Engineer: The target is a bacterial nuclear transport factor 2 family protein: MLEQWGQLFTPDAQIDVTDLGVPKVMSLQEYAELMRGPGLKGGGLEVPFKAWQHIEGHGTVTITGDTAKSVALHLHSHITKDGKANLHDAGYWYDEWVRTPEGWRIKNRRHQFLYTNTYPTVENPPFLK

The starting nanobody is: QVQLQESGGGLVQPGGSLRLSCIASGRTGNTLNMGWFRQVPGKERTFVSGIILIYELTYYVNSVKGRFTISRDRAKNTVYLQMNSLKPEDTAVYYCAAWDSEDKGYYWGQGTQVTVSS

Modelled complex:
């Protein structure tokens, strides 16, 4: 998963997730290592969560010759390992693309954080009595 | 408004281990990123390891990767740094830090000395 995801990027891509608390802009390899974490399947996500769903929304793209800029919304939902809570977060990806012989590739990616909230998991919703 | 208190530093031989602890109190310390920086005399503080609040992602600088492990006990508002295979170049004052993802400044503990010497 993460290796194929890296094919969207130029080898020298810069990934800015400093608004998540990371203290520097990262290389592609550094970011992939961050997301891999101690887990093998879902990267670092398997440490706090037993399942998750990452949803990418519609975005805008503006193309200028051999460069492009895009903005895309994302929504993420995760259930904690004990099953008692759901962590929900949202943000935007701001990407700068370049045309390469292999196709379009992201050269710069910046995260914009919007929010995160944790909600209790409801096993018996009130309307199912 | 966050207060941080480190403990666990000391003198250890090369190849040895230490475990640092940092207890956070005050403005909901468990709602911030937390981690460790270190400072060698005459140089600026440098990042060592952190736990990013979102997803509790762990991050390490290359020089400590595989040797140091950061963890968090949210019930105790405590962050730990397990330092194994210590080297003389790990000698520094280690500071616990807490920070907001939205460009606010850092909160710092008082620091704890780690000395790795034969």
């Amino acid at each position: 998963m993460l290796e194929q995801w890296g094919q969207l990027f130029t080898p020298d891509a810069q990934i800015d997730v400093t608004d998540l608390g990371v203290p520097k802009v990262m290389s592609l390899q550094e970011y992939a290592e961050l997301m891999r974490g101690p887990g093998l399947k879902g990267g670092g996500l398997e440490v706090p969560f037993k399942a998750w769903q990452h949803i990418e929304g519609h975005g805008t793209v503006t193309i200028t010759g051999d460069t492009a800029k895009s903005v895309a919304l994302h929504l993420h939902s995760h259930i904690t390992k004990d099953g008692k809570a759901n962590l929900h977060d949202a943000g935007y990806w701001y990407d700068e693309w370049v045309r390469t012989p292999e196709g379009w590739r992201i050269k710069n990616r910046r995260h914009q954080f919007l929010y995160t909230n944790t909600y209790p998991t409801v096993e018996n919703p009130p309307f199912l009595k | 408004q966050v207060q941080l208190q480190e403990s666990g530093g000391g003198l250890v031989q090369p190849g040895g281990s230490l475990r640092l602890s940092c207890i956070a109190s005050g403005r909901t310390g468990n709602t911030l990123n937390m981690g460790w920086f270190r400072q060698v005399p005459g140089k600026e503080r440098t990042f060592v390891s952190g736990i990013i609040l979102i997803y509790e992602l762990t991050y390490y600088v290359n020089s400590v990767k595989g040797r140091f492990t950061i963890s968090r006990d949210r019930a105790k508002n405590t962050v730990y740094l397990q330092m194994n295979s210590l080297k003389p170049e790990d000698t520094a004052v280690y500071y616990c830090a807490a920070w907001d993802s939205e460009d606010k400044g850092y909160y710092w503990g008082q620091g704890t000395q780690v000395t790795v010497s034969s």

What is the site like?

Analyst: It is largely hydrophobic, spanning target loop T18 to P23, helical L34, M35 and L45, and strand residues L87 and F113, with polar H76, H78 and D89 alongside. Numbering is sequential along each chain, with no antibody scheme. All structures and outcomes here are computed, not measured.

Engineer: What does N33->I + T58->K + Y59->R do in CDR1 and CDR2?

Analyst: The starting nanobody has no reliable placement, so its contacts are unknown. This variant is predicted to bind worse, and its own placement is too uncertain to say why.

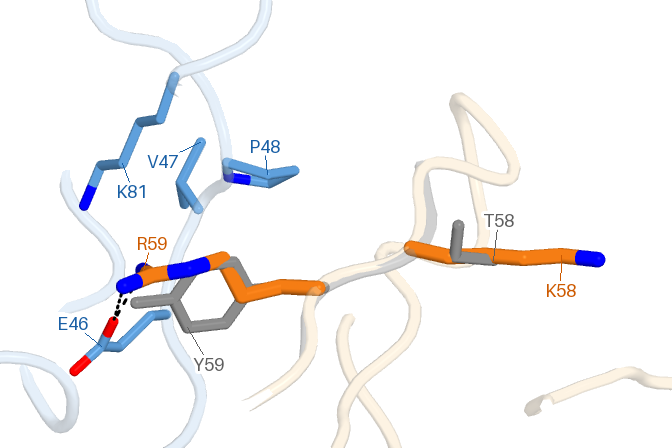
Y59->R + T58->K near target E46, V47 and P48, with the old binder laid onto the new pose, old side chains gray, new ones orange and target residues blue. These views use one predicted model apiece and draw its polar contacts as dashes; some don't hold up in repeat predictions, and the text doesn't count them.

Engineer: And I54->L + L57->Q + S101->P, reaching into CDR3?

Analyst: That is expected to reduce affinity relative to the start. No trustworthy contacts emerge to explain it.

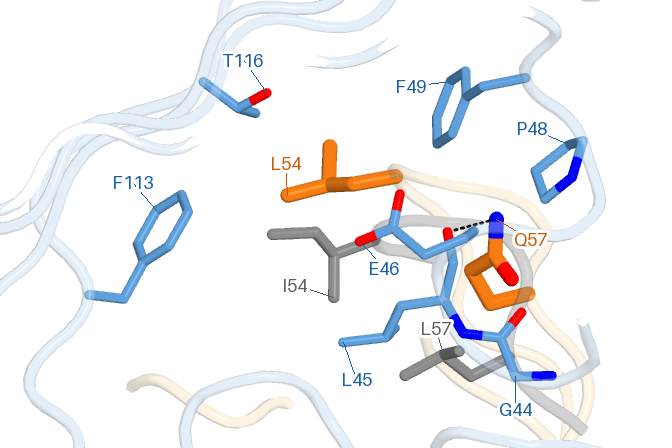
L57->Q + I54->L with target L45, F49 and F113.

Engineer: What about Y55->F + L57->I, within CDR2?

Analyst: Removing a hydroxyl and shifting a branch gives what is expected to be a weaker binder, again without a dependable pose.

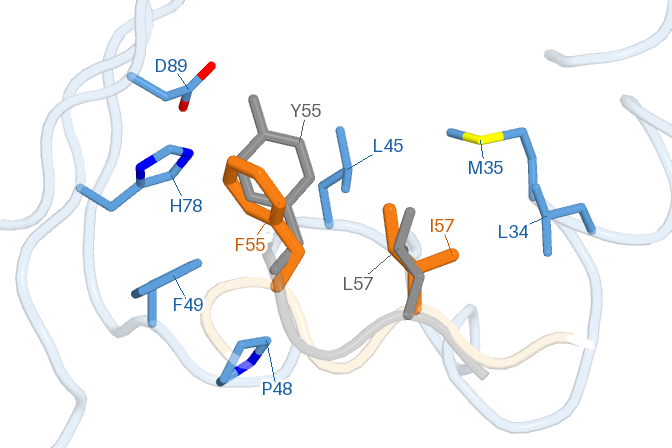
Y55->F + L57->I with target L34, L45, H78 and D89.

Engineer: And I52->F + L57->P?

Analyst: This adds an aromatic ring and a backbone constraint to CDR2. It is predicted to bind worse, for unresolved reasons, so the start remains the reference, our best design so far.

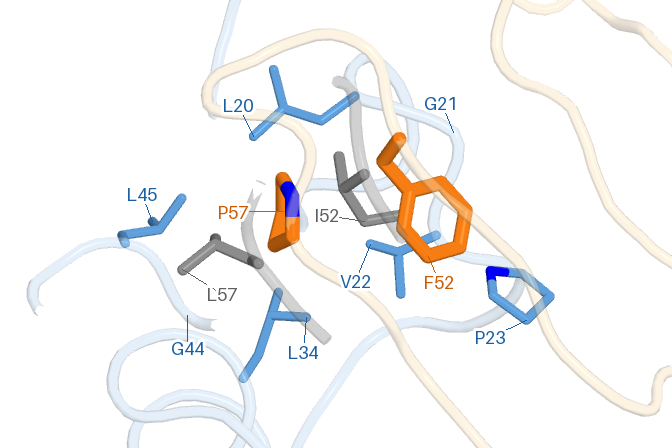
I52->F + L57->P with target L20, V22, L34 and L45.

Engineer: How does M34->R + I54->M + W99->Y fare?

Analyst: With one mutation in each CDR, it is expected to enhance affinity and becomes the reference. A credible pose appears: M54 lies against target L87 and D89, and Y99 against target L20 and G21, while R34 makes no lasting contact. Flexible methionine may fit the strand surface, but no mutation can be credited alone.

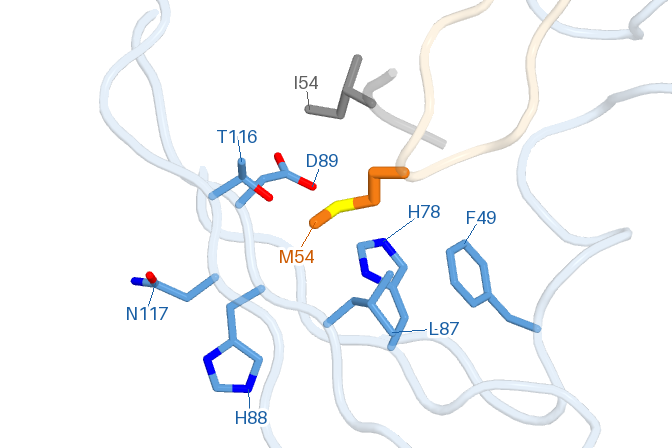
I54->M with target L87, D89 and T116.

Engineer: From there, I52->Y + S101->R + Y106->F?

Analyst: I52 grazes target L20, V22 and L34, S101 rests on target F113, and Y106 hydrogen-bonds to the target's G21 backbone. The variant is predicted to bind worse. Its placement becomes uncertain, perhaps through added bulk or the missing hydroxyl at 106.

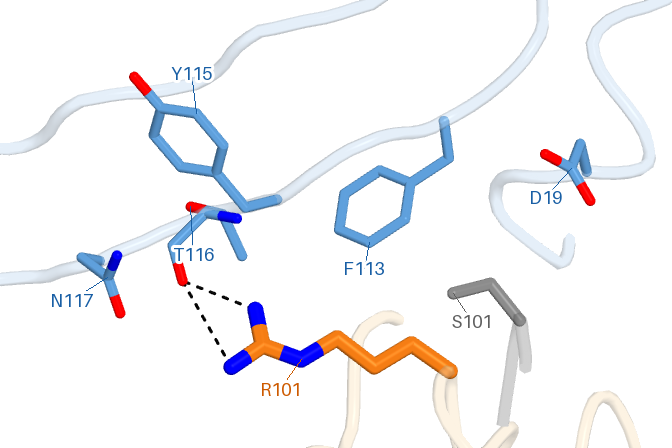
S101->R with target D19, F113 and Y115.

Engineer: What about L57->Y + Y59->H?

Analyst: L57 sits against target L34 and G43 to L45. Y59 covers target V22, P23 and L34 and hydrogen-bonds to the G21 backbone. The pair is expected to reduce affinity sharply. No reliable pose remains; tyrosine may crowd position 57, or histidine fall short at 59.

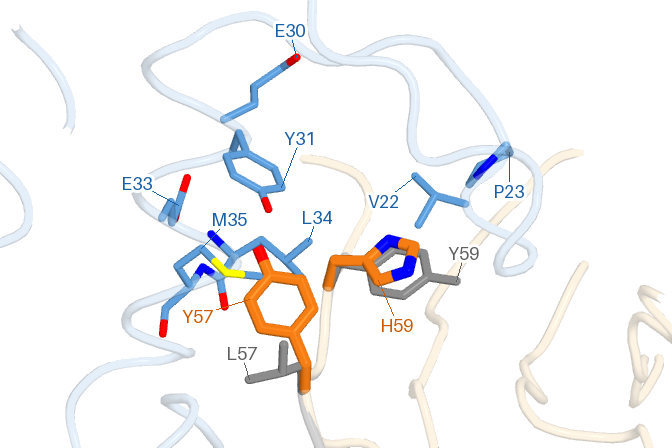
L57->Y + Y59->H, laid onto the earlier design's pose, with target V22, P23 and L34.

Engineer: And Y99->D + Y106->M?

Analyst: Both tyrosines meet the target loop, Y99 at L20 and G21, Y106 at the G21 backbone. This is expected to be a much weaker binder, with no clear placement. Losing both rings and putting an acid near target D19 could be responsible.

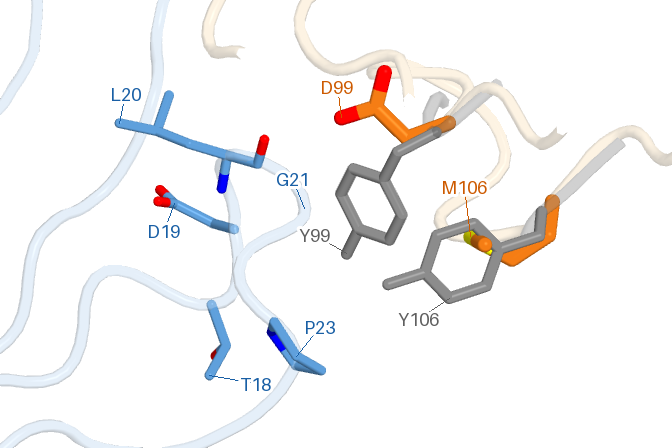
Y99->D + Y106->M, laid onto the earlier design's pose, with target D19, L20 and G21.

Engineer: What happens with N33->G + T58->F?

Analyst: N33 hydrogen-bonds to the target's L20 backbone, and T58 brushes target L34 and G42. The variant is predicted to bind better and becomes the reference. G33 only skims target L20, but F58 meets target P38, binder L32 gains target L20 and F113, and framework F37 gains target P23. Glycine may let neighbouring side chains settle closer, repaying the lost bond, though its effect is not isolated.

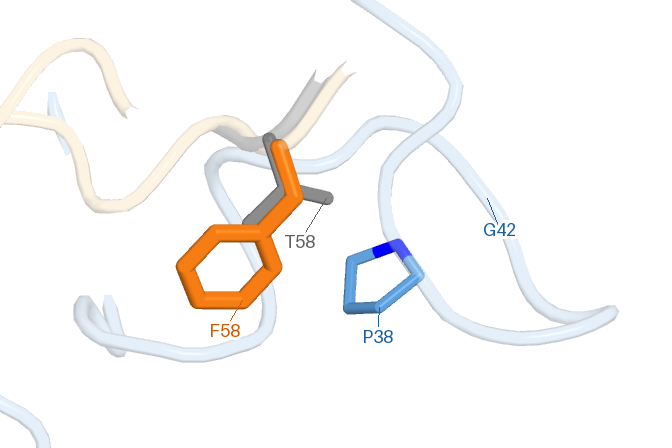
T58->F with target P38 and G42.

Engineer: And G33->N + M54->I + E56->G?

Analyst: G33 skims target L20, M54 now lies on target D89, F113 and T116, and E56 on target P48. These mutations are expected to reduce affinity greatly. N33 recovers its backbone bond, yet I54 makes only glancing contacts, G56 has no steady ones, and binder L32 and I52 lose packing on target L20. One hydrogen bond apparently cannot replace that close fit.

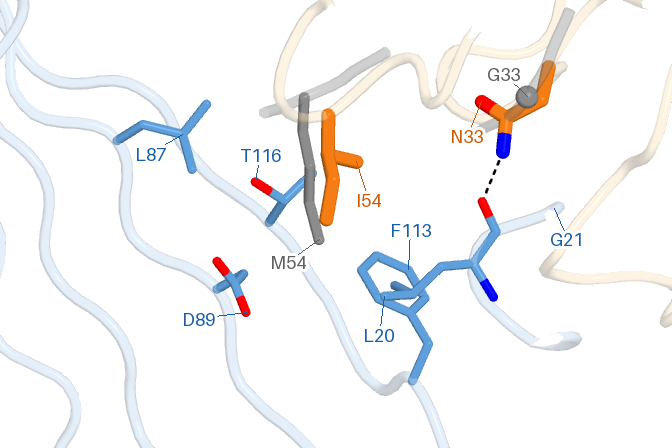
M54->I + G33->N with target L20, D89, F113 and T116.

Engineer: How about L32->D + M54->Q + Y55->R?

Analyst: L32 bridges target L20 and F113, and M54 covers the strands. Y55 nestles among target L45, F49, H78 and L87, hydrogen-bonding to H76 and D89. The variant is predicted to bind far worse and cannot be placed reliably. Charged or polar replacements probably suit these largely nonpolar surroundings poorly.

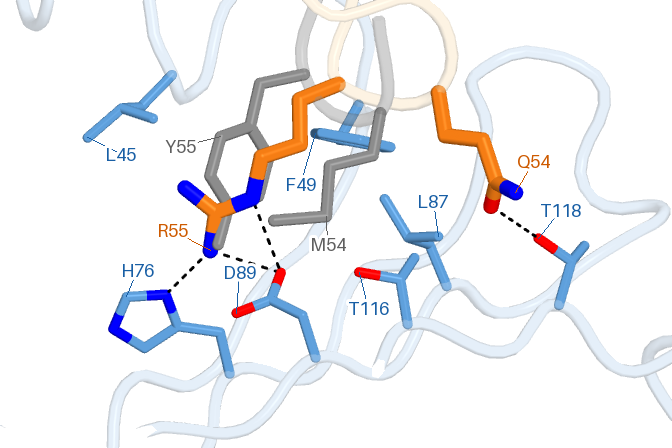
Y55->R + M54->Q with target L45, H76, L87 and D89.

Engineer: And L32->D + E56->D + Y99->T?

Analyst: L32 touches target L20 and F113, E56 target P48, and Y99 target D19 to G21. A much weaker binder is expected. All three replacements make only faint contact, S101 loses target F113, and Y106 shifts its backbone bond from target G21 to P23. The new side chains seem too short or polar to cover this surface.

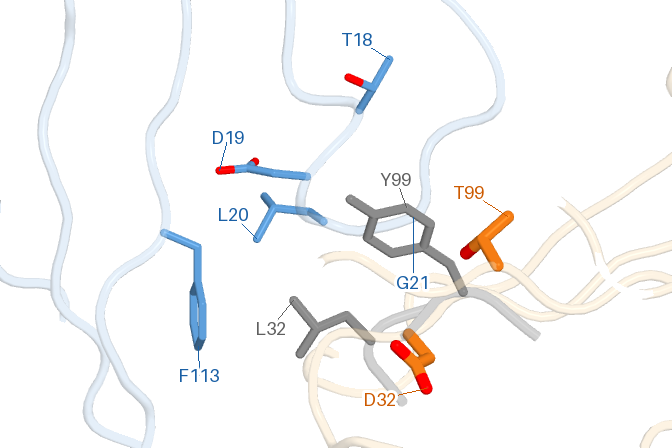
Y99->T + L32->D with target D19, L20, G21 and F113.

Engineer: What of G33->L + S101->T + Y106->I?

Analyst: G33 lies beside target L20, S101 meets target F113, and Y106 bonds to target G21. This is predicted to bind far worse, leaving no dependable pose. Leucine may crowd the target loop, and isoleucine's side chain cannot hydrogen-bond.

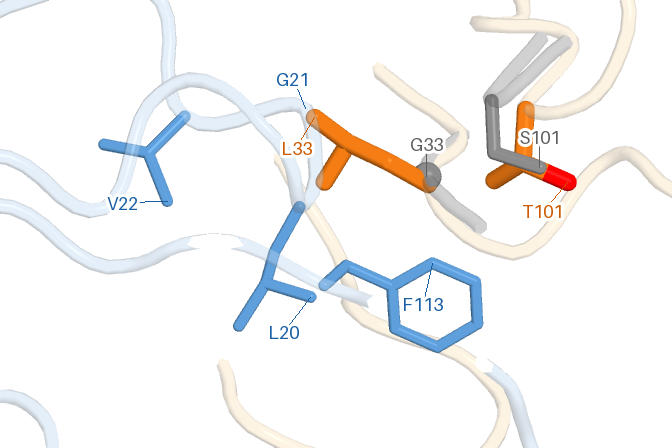
S101->T + G33->L, laid onto the earlier design's pose, with target L20, G21 and F113.

Engineer: And L32->Y + Y59->N + Y106->L?

Analyst: L32 spans target L20 and F113. Both tyrosines bond to the target's G21 backbone, and Y59 also covers target V22, P23 and L34. The combination is expected to reduce affinity severely. Y32 and L106 touch lightly, N59 disengages, and both G21 bonds vanish. Despite some new packing elsewhere, framework F37 and F47 leave target P23 and Y55 loses its bond to target H76, suggesting that releasing the loop shifts the whole interface.

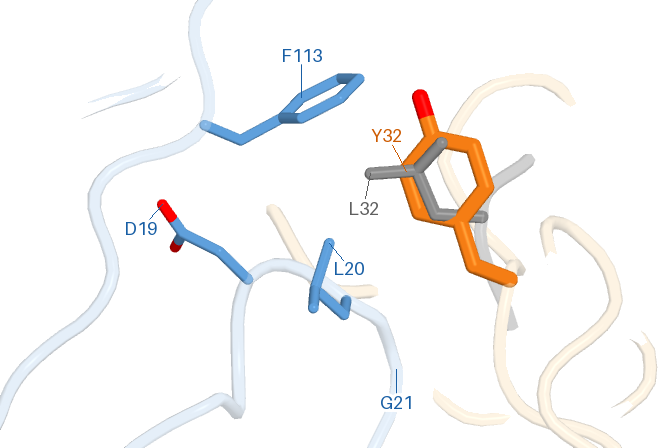
L32->Y with target D19, L20, G21 and F113.

Engineer: What does F58->T + Y99->W + S101->Q do?

Analyst: F58 rests on target P38, Y99 on target D19 to G21, and S101 on target F113. This variant is expected to be a stronger binder and becomes the reference. W99 keeps the loop packing and adds a hydrogen bond to the target's D19 backbone. Q101 retains target F113, T58 grazes target L34, and Y59 gains target M26. Tryptophan's broad ring and NH donor plausibly suit the exposed backbone, though the three mutations cannot be separated.

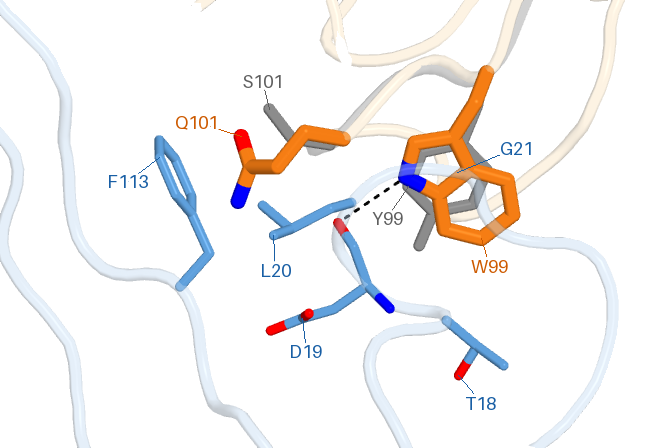
Y99->W + S101->Q with target D19, L20, G21 and F113.

Engineer: And Y59->G + Y106->N?

Analyst: Both bond to target G21, with Y59 also against target V22, P23, M26 and L34. The variant is predicted to bind much worse. Its placement is unresolved, consistent with these tyrosines anchoring the loop.

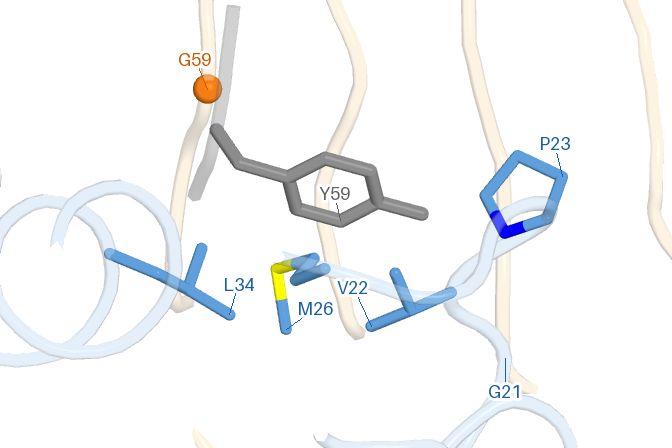
Y59->G with target G21, V22, P23, M26 and L34.

Engineer: How about Y55->F + L57->F + Q101->F?

Analyst: Y55 hydrogen-bonds to target H76 and D89, L57 contacts target L34, M35, G44 and L45, and Q101 meets target F113. This is expected to reduce affinity greatly. The phenylalanines keep similar packing partners, but both hydrogen bonds at 55 disappear. The missing hydroxyl is a likely cause, though extra bulk at 57 or 101 could contribute.

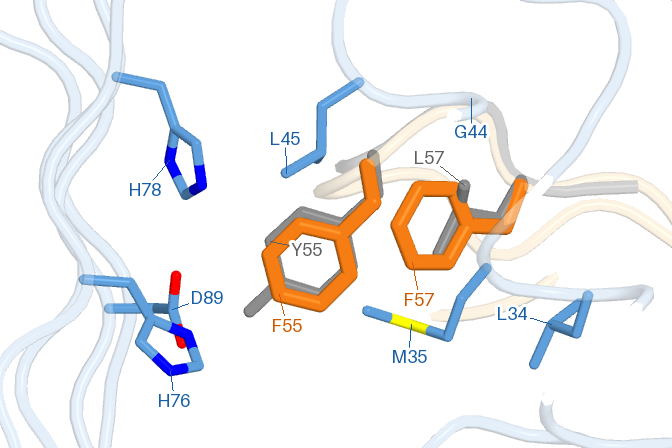
Y55->F + L57->F with target L34, L45, H76 and D89.

Engineer: Which design is best overall?

Analyst: The reference carrying N33->G + M34->R + I54->M + S101->Q, with T58 and W99 restored: QVQLQESGGGLVQPGGSLRLSCIASGRTGNTLGRGWFRQVPGKERTFVSGIILMYELTYYVNSVKGRFTISRDRAKNTVYLQMNSLKPEDTAVYYCAAWDQEDKGYYWGQGTQVTVSS

It is predicted to bind far better than the start, with moderate confidence in its interface.

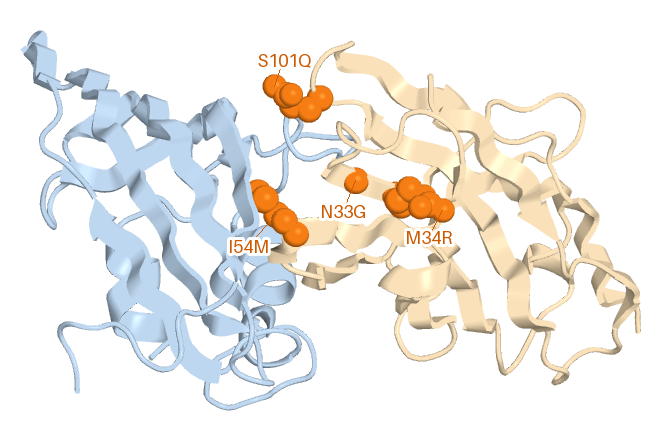
The final complex, with the target pale blue, the binder pale orange and side chains differing from the start as orange spheres.

Engineer: So what does this target want from a binder?

Analyst: The predictions favor aromatic hydrogen-bond donors around its loop: binder W99 for the target's D19 backbone, and Y59 and Y106 for its G21 backbone. They also favor binder Y55, whose hydroxyl can reach target H76 and D89.

Nonpolar binder residues supply the surrounding fit: L32 and I52 at target L20, M54 on the strands, L57 on the helices, and F37 and F47 at target P23. Binder G33 may leave room for that fit, Q101 meets target F113, and framework K65 forms a salt bridge with target E33.

The predictions disfavor replacing those tyrosines, shrinking 99, charging 32 or enlarging 33. Since the mutations always come in groups, each positional preference remains an inference.